Q: The target is an acetyl-CoA carboxylase from Bacillota, possibly just one domain of it: MDKAWNKENESEKICERIKRYFTNRWRTRYWVSVVYYEPEHGYNLFLNIQPRNAYSRSIPIARLADCDYSELLDIITDVRQTYHFTLNYLNFPDDQVRKMRRNFR

The starting design is a minibinder of 94 residues: SNKEQFKKRIFELGDYILKNGNKLSKEELGELSGEFVSYVRAVVYPKNVKEKLKKLEAAVKAFKNGKISVDELLKRAEELVKALKEYEAKKRSQ

Backbone model:
Amino acid sequence: MDKAWNKENESEKICERIKRYFTNRWRTRYWVSVVYYEPEHGYNLFLNIQPRNAYSRSIPIARLADCDYSELLDIITDVRQTYHFTLNYLNFPDDQVRKMRRNFR
Amino acid sequence: SNKEQFKKRIFELGDYILKNGNKLSKEELGELSGEFVSYVRAVVYPKNVKEKLKKLEAAVKAFKNGKISVDELLKRAEELVKALKEYEAKKRSQ
């Protein structure tokens, strides 16, 4: 698969996608799921939105094919300068979950 | 497990779309169907499921552009949900 993301500006693109859906609505929870996807050697990121009175949403905000761990850390660090959301890790090997938690408290 | 929770979300979203698709606004249905495609794509599935996924993805794009009906979109979603359920049932019997 071709690489559809650019290290130099992917964080900005992710923030643009979040901005469309992050309206800071009353009684709404936001968090980001980071999903390891081995076949693409990369990660998928989802913005989760749980309003009080509506069905929850999981907005795809990134598909990072051929993205190594160091690149993932850089992207997440940059996004968190603007949107400091709680992170949830899915399909990660256990040792990588521990590493991610040390990096993003 | 995290893997089982992720798969549970896939089936919940698929079933929600099929049950409620005719009651949702066009914008809501398009958005949720796109989410469903993205969720399924994040799991490793065999080729026949991937083929149904590609058809639904194309249908979502066409639906958002006003090119196909709610019923046509829901038909593609139903085909994918059926394929997912058949795969999981077959896998469980092993």

How does it sit on the target?

A: All structures and binding effects here are computed estimates, untested by experiment. From the binder's first helix, Asn2 and Phe6 rest on target Leu90, with Phe6 also reaching target Val35, while Arg9, Leu13 and Tyr16 gather around target Tyr55. From its second helix, Glu31 and Glu35 form salt bridges with target Arg57, and Ser38, Tyr39 and Ala42 lie against the target's strands. Val44, in the binder loop that follows, meets target Tyr37 and Pro39.

Q: With that as the parent sequence, how would Glu31Lys/Val44Ile change the interaction with the target?

A: It is predicted to weaken it. Binder Glu31 pairs with target Arg57 and hydrogen-bonds to target Tyr21, so lysine would bring like charges together. Isoleucine adds bulk against target Tyr37 and Pro39. The candidate has no reliable modeled placement, and either replacement could be responsible.

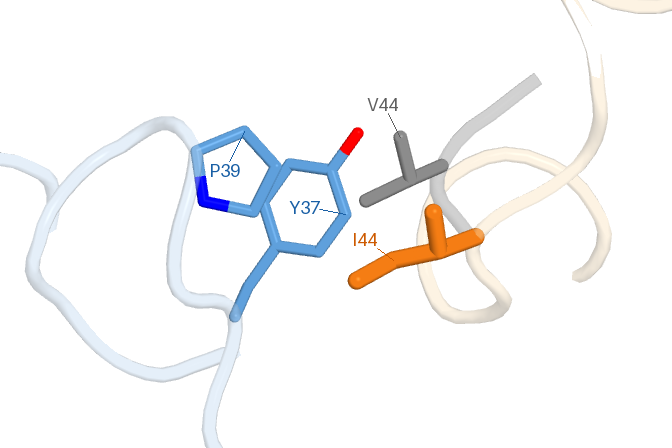
Val44Ile beside target Tyr37 and Pro39, with the old side chain gray, the new one orange and target residues blue. Each close-up shows one of several predicted models, with close polar atoms joined by dashes; the text counts only contacts that most of the models share.

Q: Does Glu35Trp/Ser38Ala cost us anything in binding?

A: Yes, predicted binding falls. Binder Glu35 forms a salt bridge with target Arg57 and a hydrogen bond to the backbone of target Ser58, and tryptophan is unlikely to reproduce either. Alanine trims the side chain resting on target Pro60. Where the new residues would settle is uncertain.

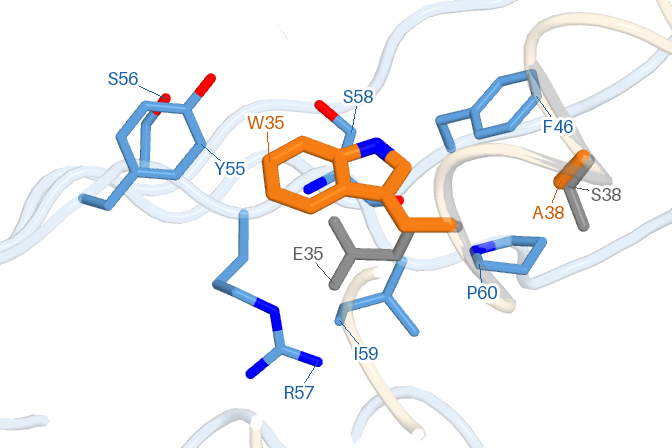
Glu35Trp/Ser38Ala overlaid on the parent's pose, near target Arg57, Ser58 and Pro60.

Q: Is it true that Leu32Glu would leave binding unaffected?

A: No, binding is expected to drop sharply. Leu32, in the binder's second helix, only grazes target Tyr55 and Arg57, so its contacts hardly explain so large an effect. A charge may be poorly tolerated in a partly sheltered spot, but there is no dependable pose to confirm that.

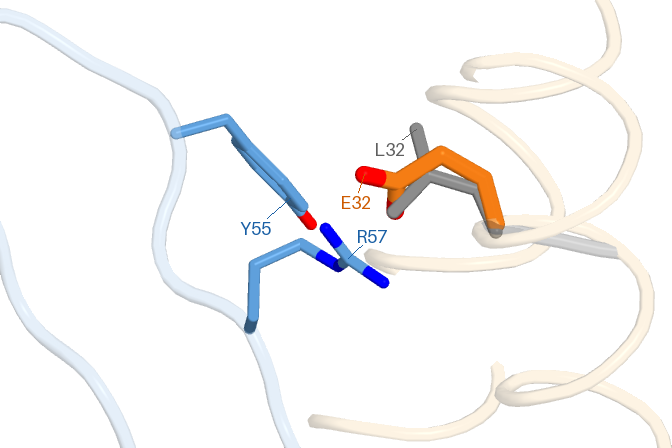
Leu32Glu overlaid on the parent's pose, beside target Tyr55 and Arg57.

Q: What would Val44Met do to the interaction?

A: It would weaken it, according to the prediction. The binder's compact, branched Val44 fits against the rings of target Tyr37 and Pro39. Methionine is also hydrophobic, but longer and more flexible, and may suit that patch less well. Its own contacts remain unresolved.

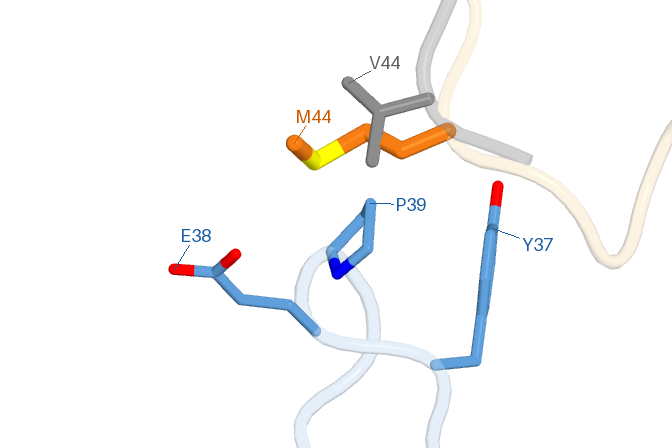
Val44Met with target Tyr37, Glu38 and Pro39.

Q: Is there a binding cost to Glu12Gly?

A: Yes, a large predicted one, with no clear bound arrangement. Binder Glu12 makes only glancing contact with target Tyr55. Glycine tends to destabilize helices, so a plausible cause is loosening of the first helix, which presents binder Arg9, Leu13 and Tyr16 to that tyrosine.

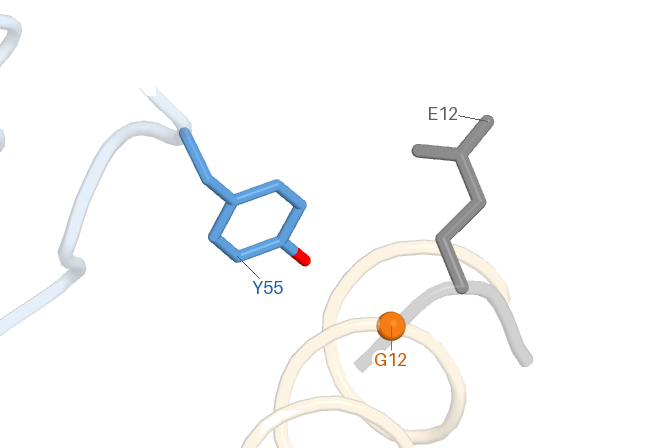
Glu12Gly next to target Tyr55.

Q: Would Glu12Tyr/Glu35Asp leave binding as it is?

A: No, computed binding drops steeply. Aspartate keeps the charge of binder Glu35 but is one carbon shorter, perhaps too short to reach both target Arg57 and the Ser58 backbone. Tyrosine adds a large ring near target Tyr55. No trustworthy pose emerges, and the two effects cannot be separated.

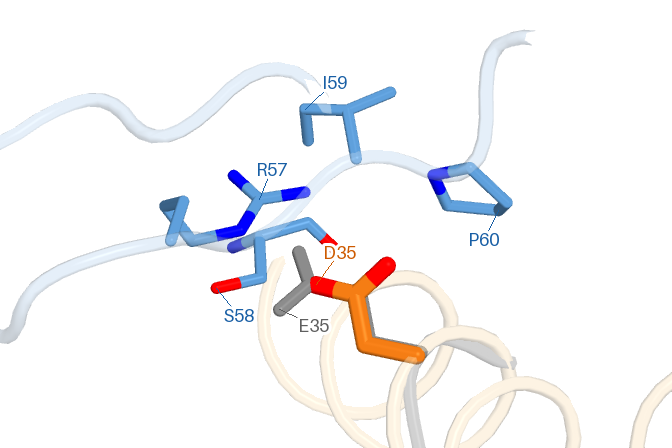
Glu35Asp superimposed on the parent's pose, near target Arg57, Ser58 and Pro60.

Q: How would Glu35Tyr alone change the interaction?

A: It is predicted to weaken it greatly. Tyrosine's placement is uncertain, but it lacks the charge that pairs binder Glu35 with target Arg57. Together with the tryptophan and aspartate candidates, this suggests that the site wants both glutamate's charge and its reach.

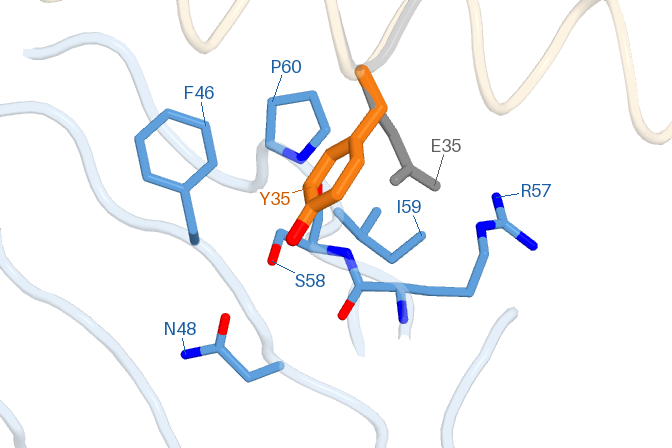
Glu35Tyr overlaid on the parent's pose, among target Phe46, Asn48, Arg57 and Ser58.

Q: Does Tyr16Arg cost us any binding?

A: Yes, much of the predicted binding is lost. Binder Tyr16 lies against Tyr55 in a target loop. Arginine can stack on aromatic rings too, but a flexible, charged chain is apparently a poor substitute for a rigid ring here. The candidate finds no convincing position on the target.

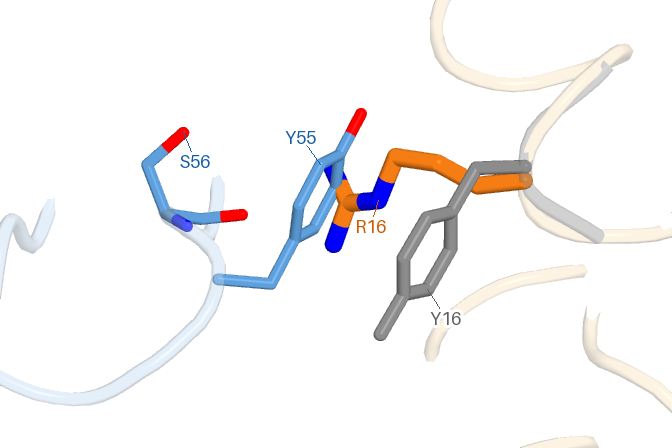
Tyr16Arg superimposed on the parent's pose, beside target Tyr55 and Ser56.

Q: Is it true that Asn2Leu/Glu31Leu would make no difference?

A: No, modeled binding falls a long way, and the pose becomes uncertain. Leucine at binder position 31 can keep neither the salt bridge to target Arg57 nor the hydrogen bond to target Tyr21. That is a plausible cause, although changing binder Asn2, which rests on target Leu90, may contribute.

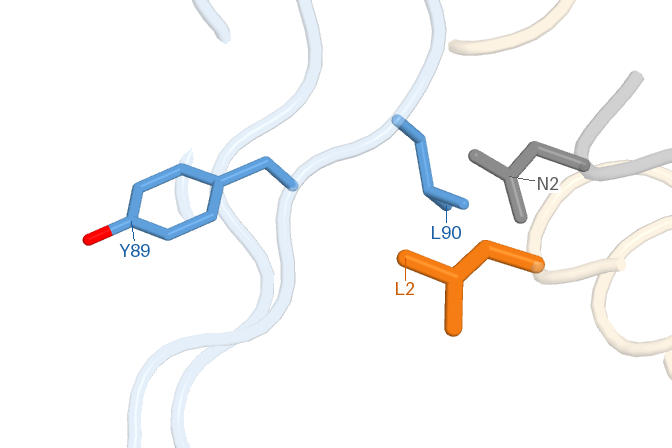
Asn2Leu with target Tyr89 and Leu90.

Q: How would Lys3Tyr/Arg9Ile affect the interaction?

A: It is expected to weaken it severely. Binder Lys3 only brushes target Asn91, whereas binder Arg9 lies along target Tyr55 and hydrogen-bonds to both it and target Ser56. Isoleucine's side chain cannot make those bonds. The new contacts are unclear, and neither replacement can take the blame alone.

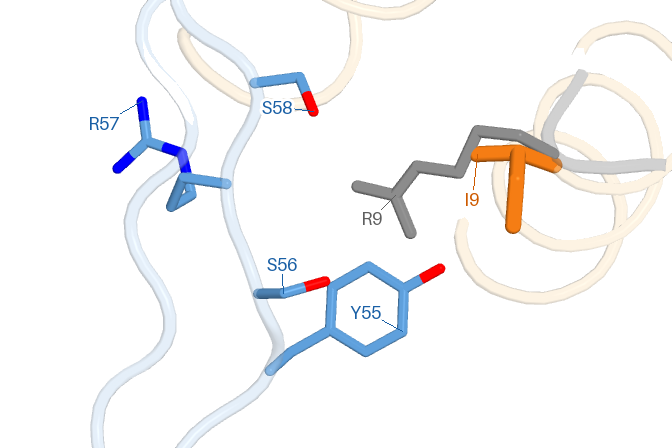
Arg9Ile overlaid on the parent's pose, along target Tyr55 through Ser58.

Q: Do we give up any binding with Arg9Asn/Ser38Met?

A: Yes, a great deal in the prediction, which offers no firm pose. Asparagine can hydrogen-bond but probably falls short of target Tyr55 and Ser56, which binder Arg9 reaches. Methionine may also crowd target Pro60, where the binder's small Ser38 sits.

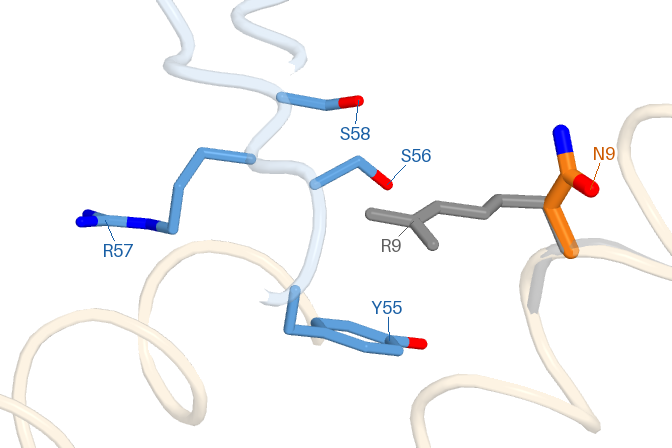
Arg9Asn superimposed on the parent's pose, near target Tyr55 and Ser56.

Q: Would Arg9Ala by itself leave binding unaffected?

A: No, predicted binding drops sharply. Alanine suits a helix but removes the part of binder Arg9 that touches and bonds to the target loop at Tyr55 and Ser56. Even without a reliable pose, this single replacement points to a need for a long, polar side chain.

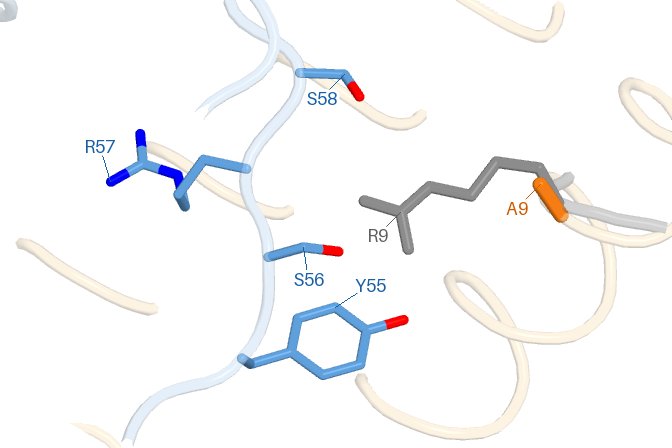
Arg9Ala overlaid on the parent's pose, facing target Tyr55 through Ser58.

Q: How would Val43Leu change the interaction?

A: It is predicted to strengthen it greatly, and this candidate becomes the parent sequence. Val43, in the binder loop, skims target Tyr37, and leucine extends that light contact to target Leu90 and Asn91. Elsewhere, binder Asn2 gains packing against target Asn88, binder Phe6 reaches target Phe46, and binder Tyr39 hydrogen-bonds to target Asn48, while binder Arg9 loses a bond to target Ser56. The larger side chain may help by adjusting how both helices sit.

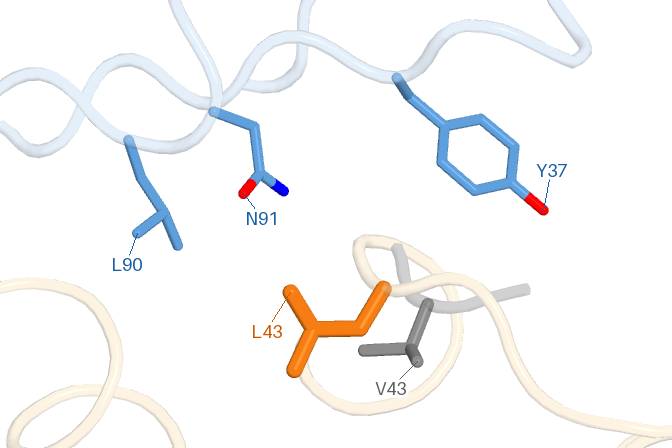
Val43Leu with target Tyr37, Leu90 and Asn91.

Q: Does adding Asn2Asp cost us anything?

A: Yes, computed binding suffers heavily. Aspartate stays against target Asn88 and gains a salt bridge to target Arg101, but it lacks asparagine's amide donor, and the hydrogen bond to the backbone of target Tyr89 disappears. Binder Arg9 also loses its hold on target Tyr55 and Ser56. The new charge pair may draw the first helix away from more useful contacts.

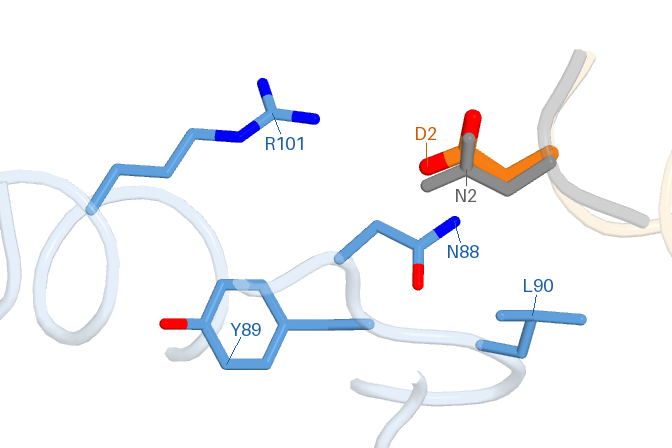
Asn2Asp among target Asn88, Tyr89, Leu90 and Arg101.

Q: Is it true that Leu13Ser/Leu43Met would leave binding unaffected?

A: No, binding is predicted to rise, and both replacements carry forward. Serine at binder position 13 touches target Tyr55 less than leucine does, while binder Met43 keeps the light contacts with target Tyr37, Leu90 and Asn91. The backbone of binder Glu12 loses a hydrogen bond to target Tyr55, and binder Glu35 loses its packing on target Arg57 and its bond to the Ser58 backbone. These contacts do not explain the gain, and neither replacement can be credited alone.

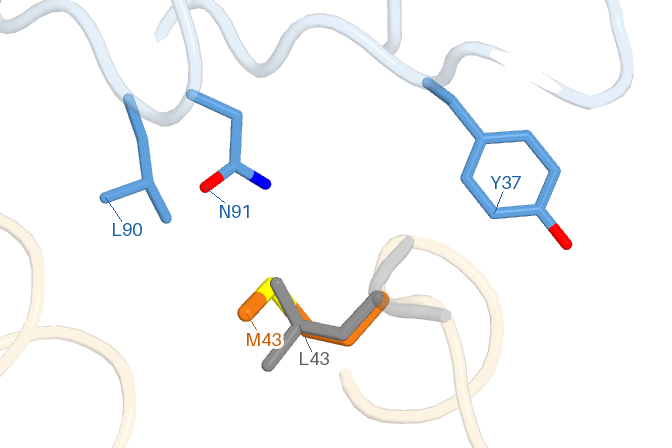
Leu43Met beside target Tyr37, Leu90 and Asn91.

Q: What would Tyr39Met do to the interaction?

A: It would strengthen it in the model, so it joins the parent sequence. Like the tyrosine, binder Met39 lies against target Phe46 and Ser58, and binder Glu31 regains its hydrogen bond to target Tyr21. A flexible hydrophobic chain may conform to these strands better than a rigid ring.

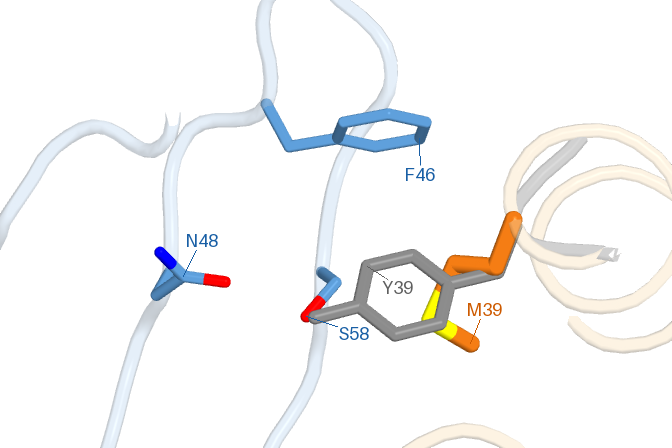
Tyr39Met with target Phe46, Asn48 and Ser58.

Q: Does Ser38Met/Val44Trp carry a cost in binding?

A: Yes, predicted binding declines. Binder Met38 keeps serine's contacts with target Phe46 and Pro60, but binder Trp44 gives up valine's seat on target Tyr37 and Pro39 and finds no lasting alternative. That echoes Val44Met and suggests a size limit, though the methionine at 38 may share responsibility.

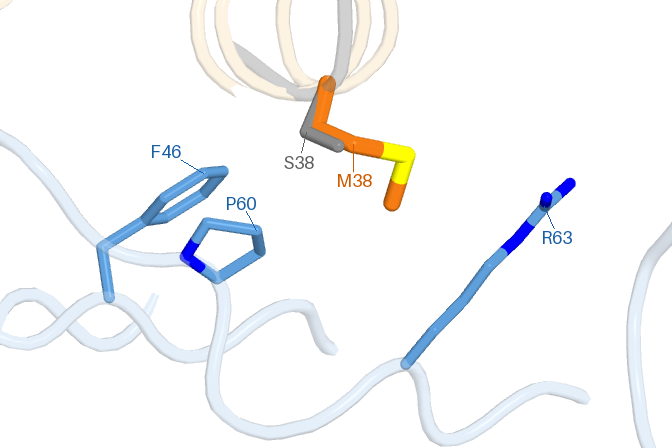
Ser38Met near target Phe46, Pro60 and Arg63.

Q: Would binding be unaffected by Glu35Lys?

A: No, it is expected to fall sharply, with no well-defined pose. In this parent sequence, binder Glu35 pairs with target Arg57 and rests on target Pro60. Lysine would put a positive charge beside the arginine, presumably turning attraction into repulsion.

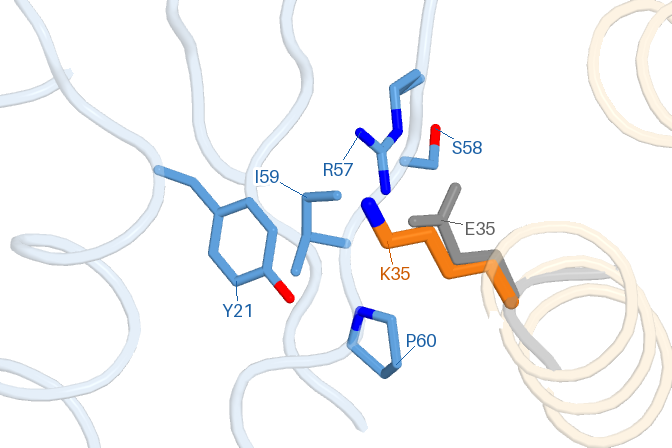
Glu35Lys overlaid on the parent's pose, near target Tyr21, Arg57 and Pro60.

Q: How would Ser38Ala alone change the interaction?

A: It likely wouldn't change predicted binding, and the parent sequence keeps serine. Binder Ala38 touches the same target residues, Phe46 and Pro60, so the hydroxyl seems dispensable. Binder Arg9 gains contact with target Ser56 and binder Glu35 packs against target Arg57, while binder Ser13 loses a hydrogen bond that it makes to target Tyr55 in the parent.

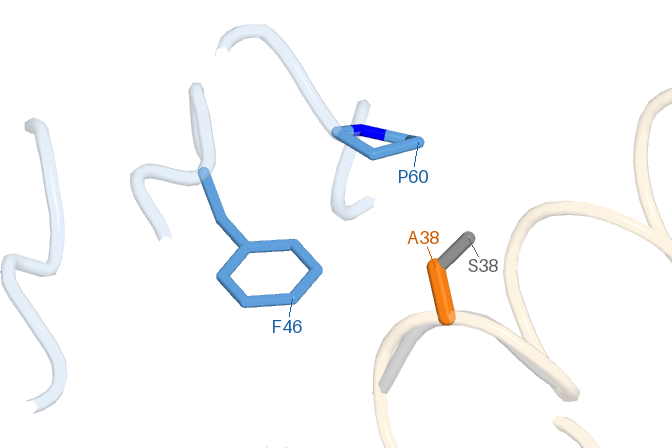
Ser38Ala against target Phe46 and Pro60.

Q: Which candidate ranks best overall?

A: The one carrying Leu13Ser/Tyr39Met/Val43Met relative to the start. Its interface is modeled with confidence, and its predicted binding is far better than the starting design's. Its sequence is: SNKEQFKKRIFESGDYILKNGNKLSKEELGELSGEFVSMVRAMVYPKNVKEKLKKLEAAVKAFKNGKISVDELLKRAEELVKALKEYEAKKRSQ

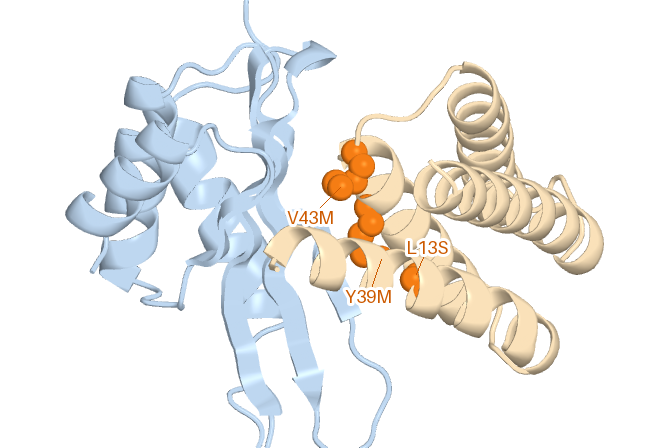
The whole final complex, with the target pale blue, the binder pale orange and side chains that differ from the start as orange spheres.

Q: What does this target want from a binder?

A: The predictions favor hydrophobic packing on the target's strands, flanked by well-placed polar groups. Binder Phe6 covers target Val35, Phe46 and Leu90, and binder Ser38, Met39 and Ala42 also close around that phenylalanine. Methionine is preferred to tyrosine at binder position 39, and serine or alanine serves at 38. In the binder loop, leucine or methionine is favored at 43 despite little direct contact, while compact valine at 44 suits target Tyr37 and Pro39.

Among polar contacts, the predictions favor glutamates at binder positions 31 and 35, facing target Arg57, and asparagine at 2, bonding to the backbone of target Tyr89. They also favor a long arginine at binder position 9, which in the best candidate hydrogen-bonds to target Ser33, Asn48 and Ser58. Target Tyr55 is met by the ring of binder Tyr16 and a hydrogen bond from binder Ser13.

They weigh against removing or reversing the binder's charges opposite target Arg57, shortening binder Arg9 or enlarging binder Val44. The binder also fares poorly with aspartate at 2 or arginine at 16, and with glycine at 12 or glutamate at 32, even though those last two positions scarcely touch the target at the start.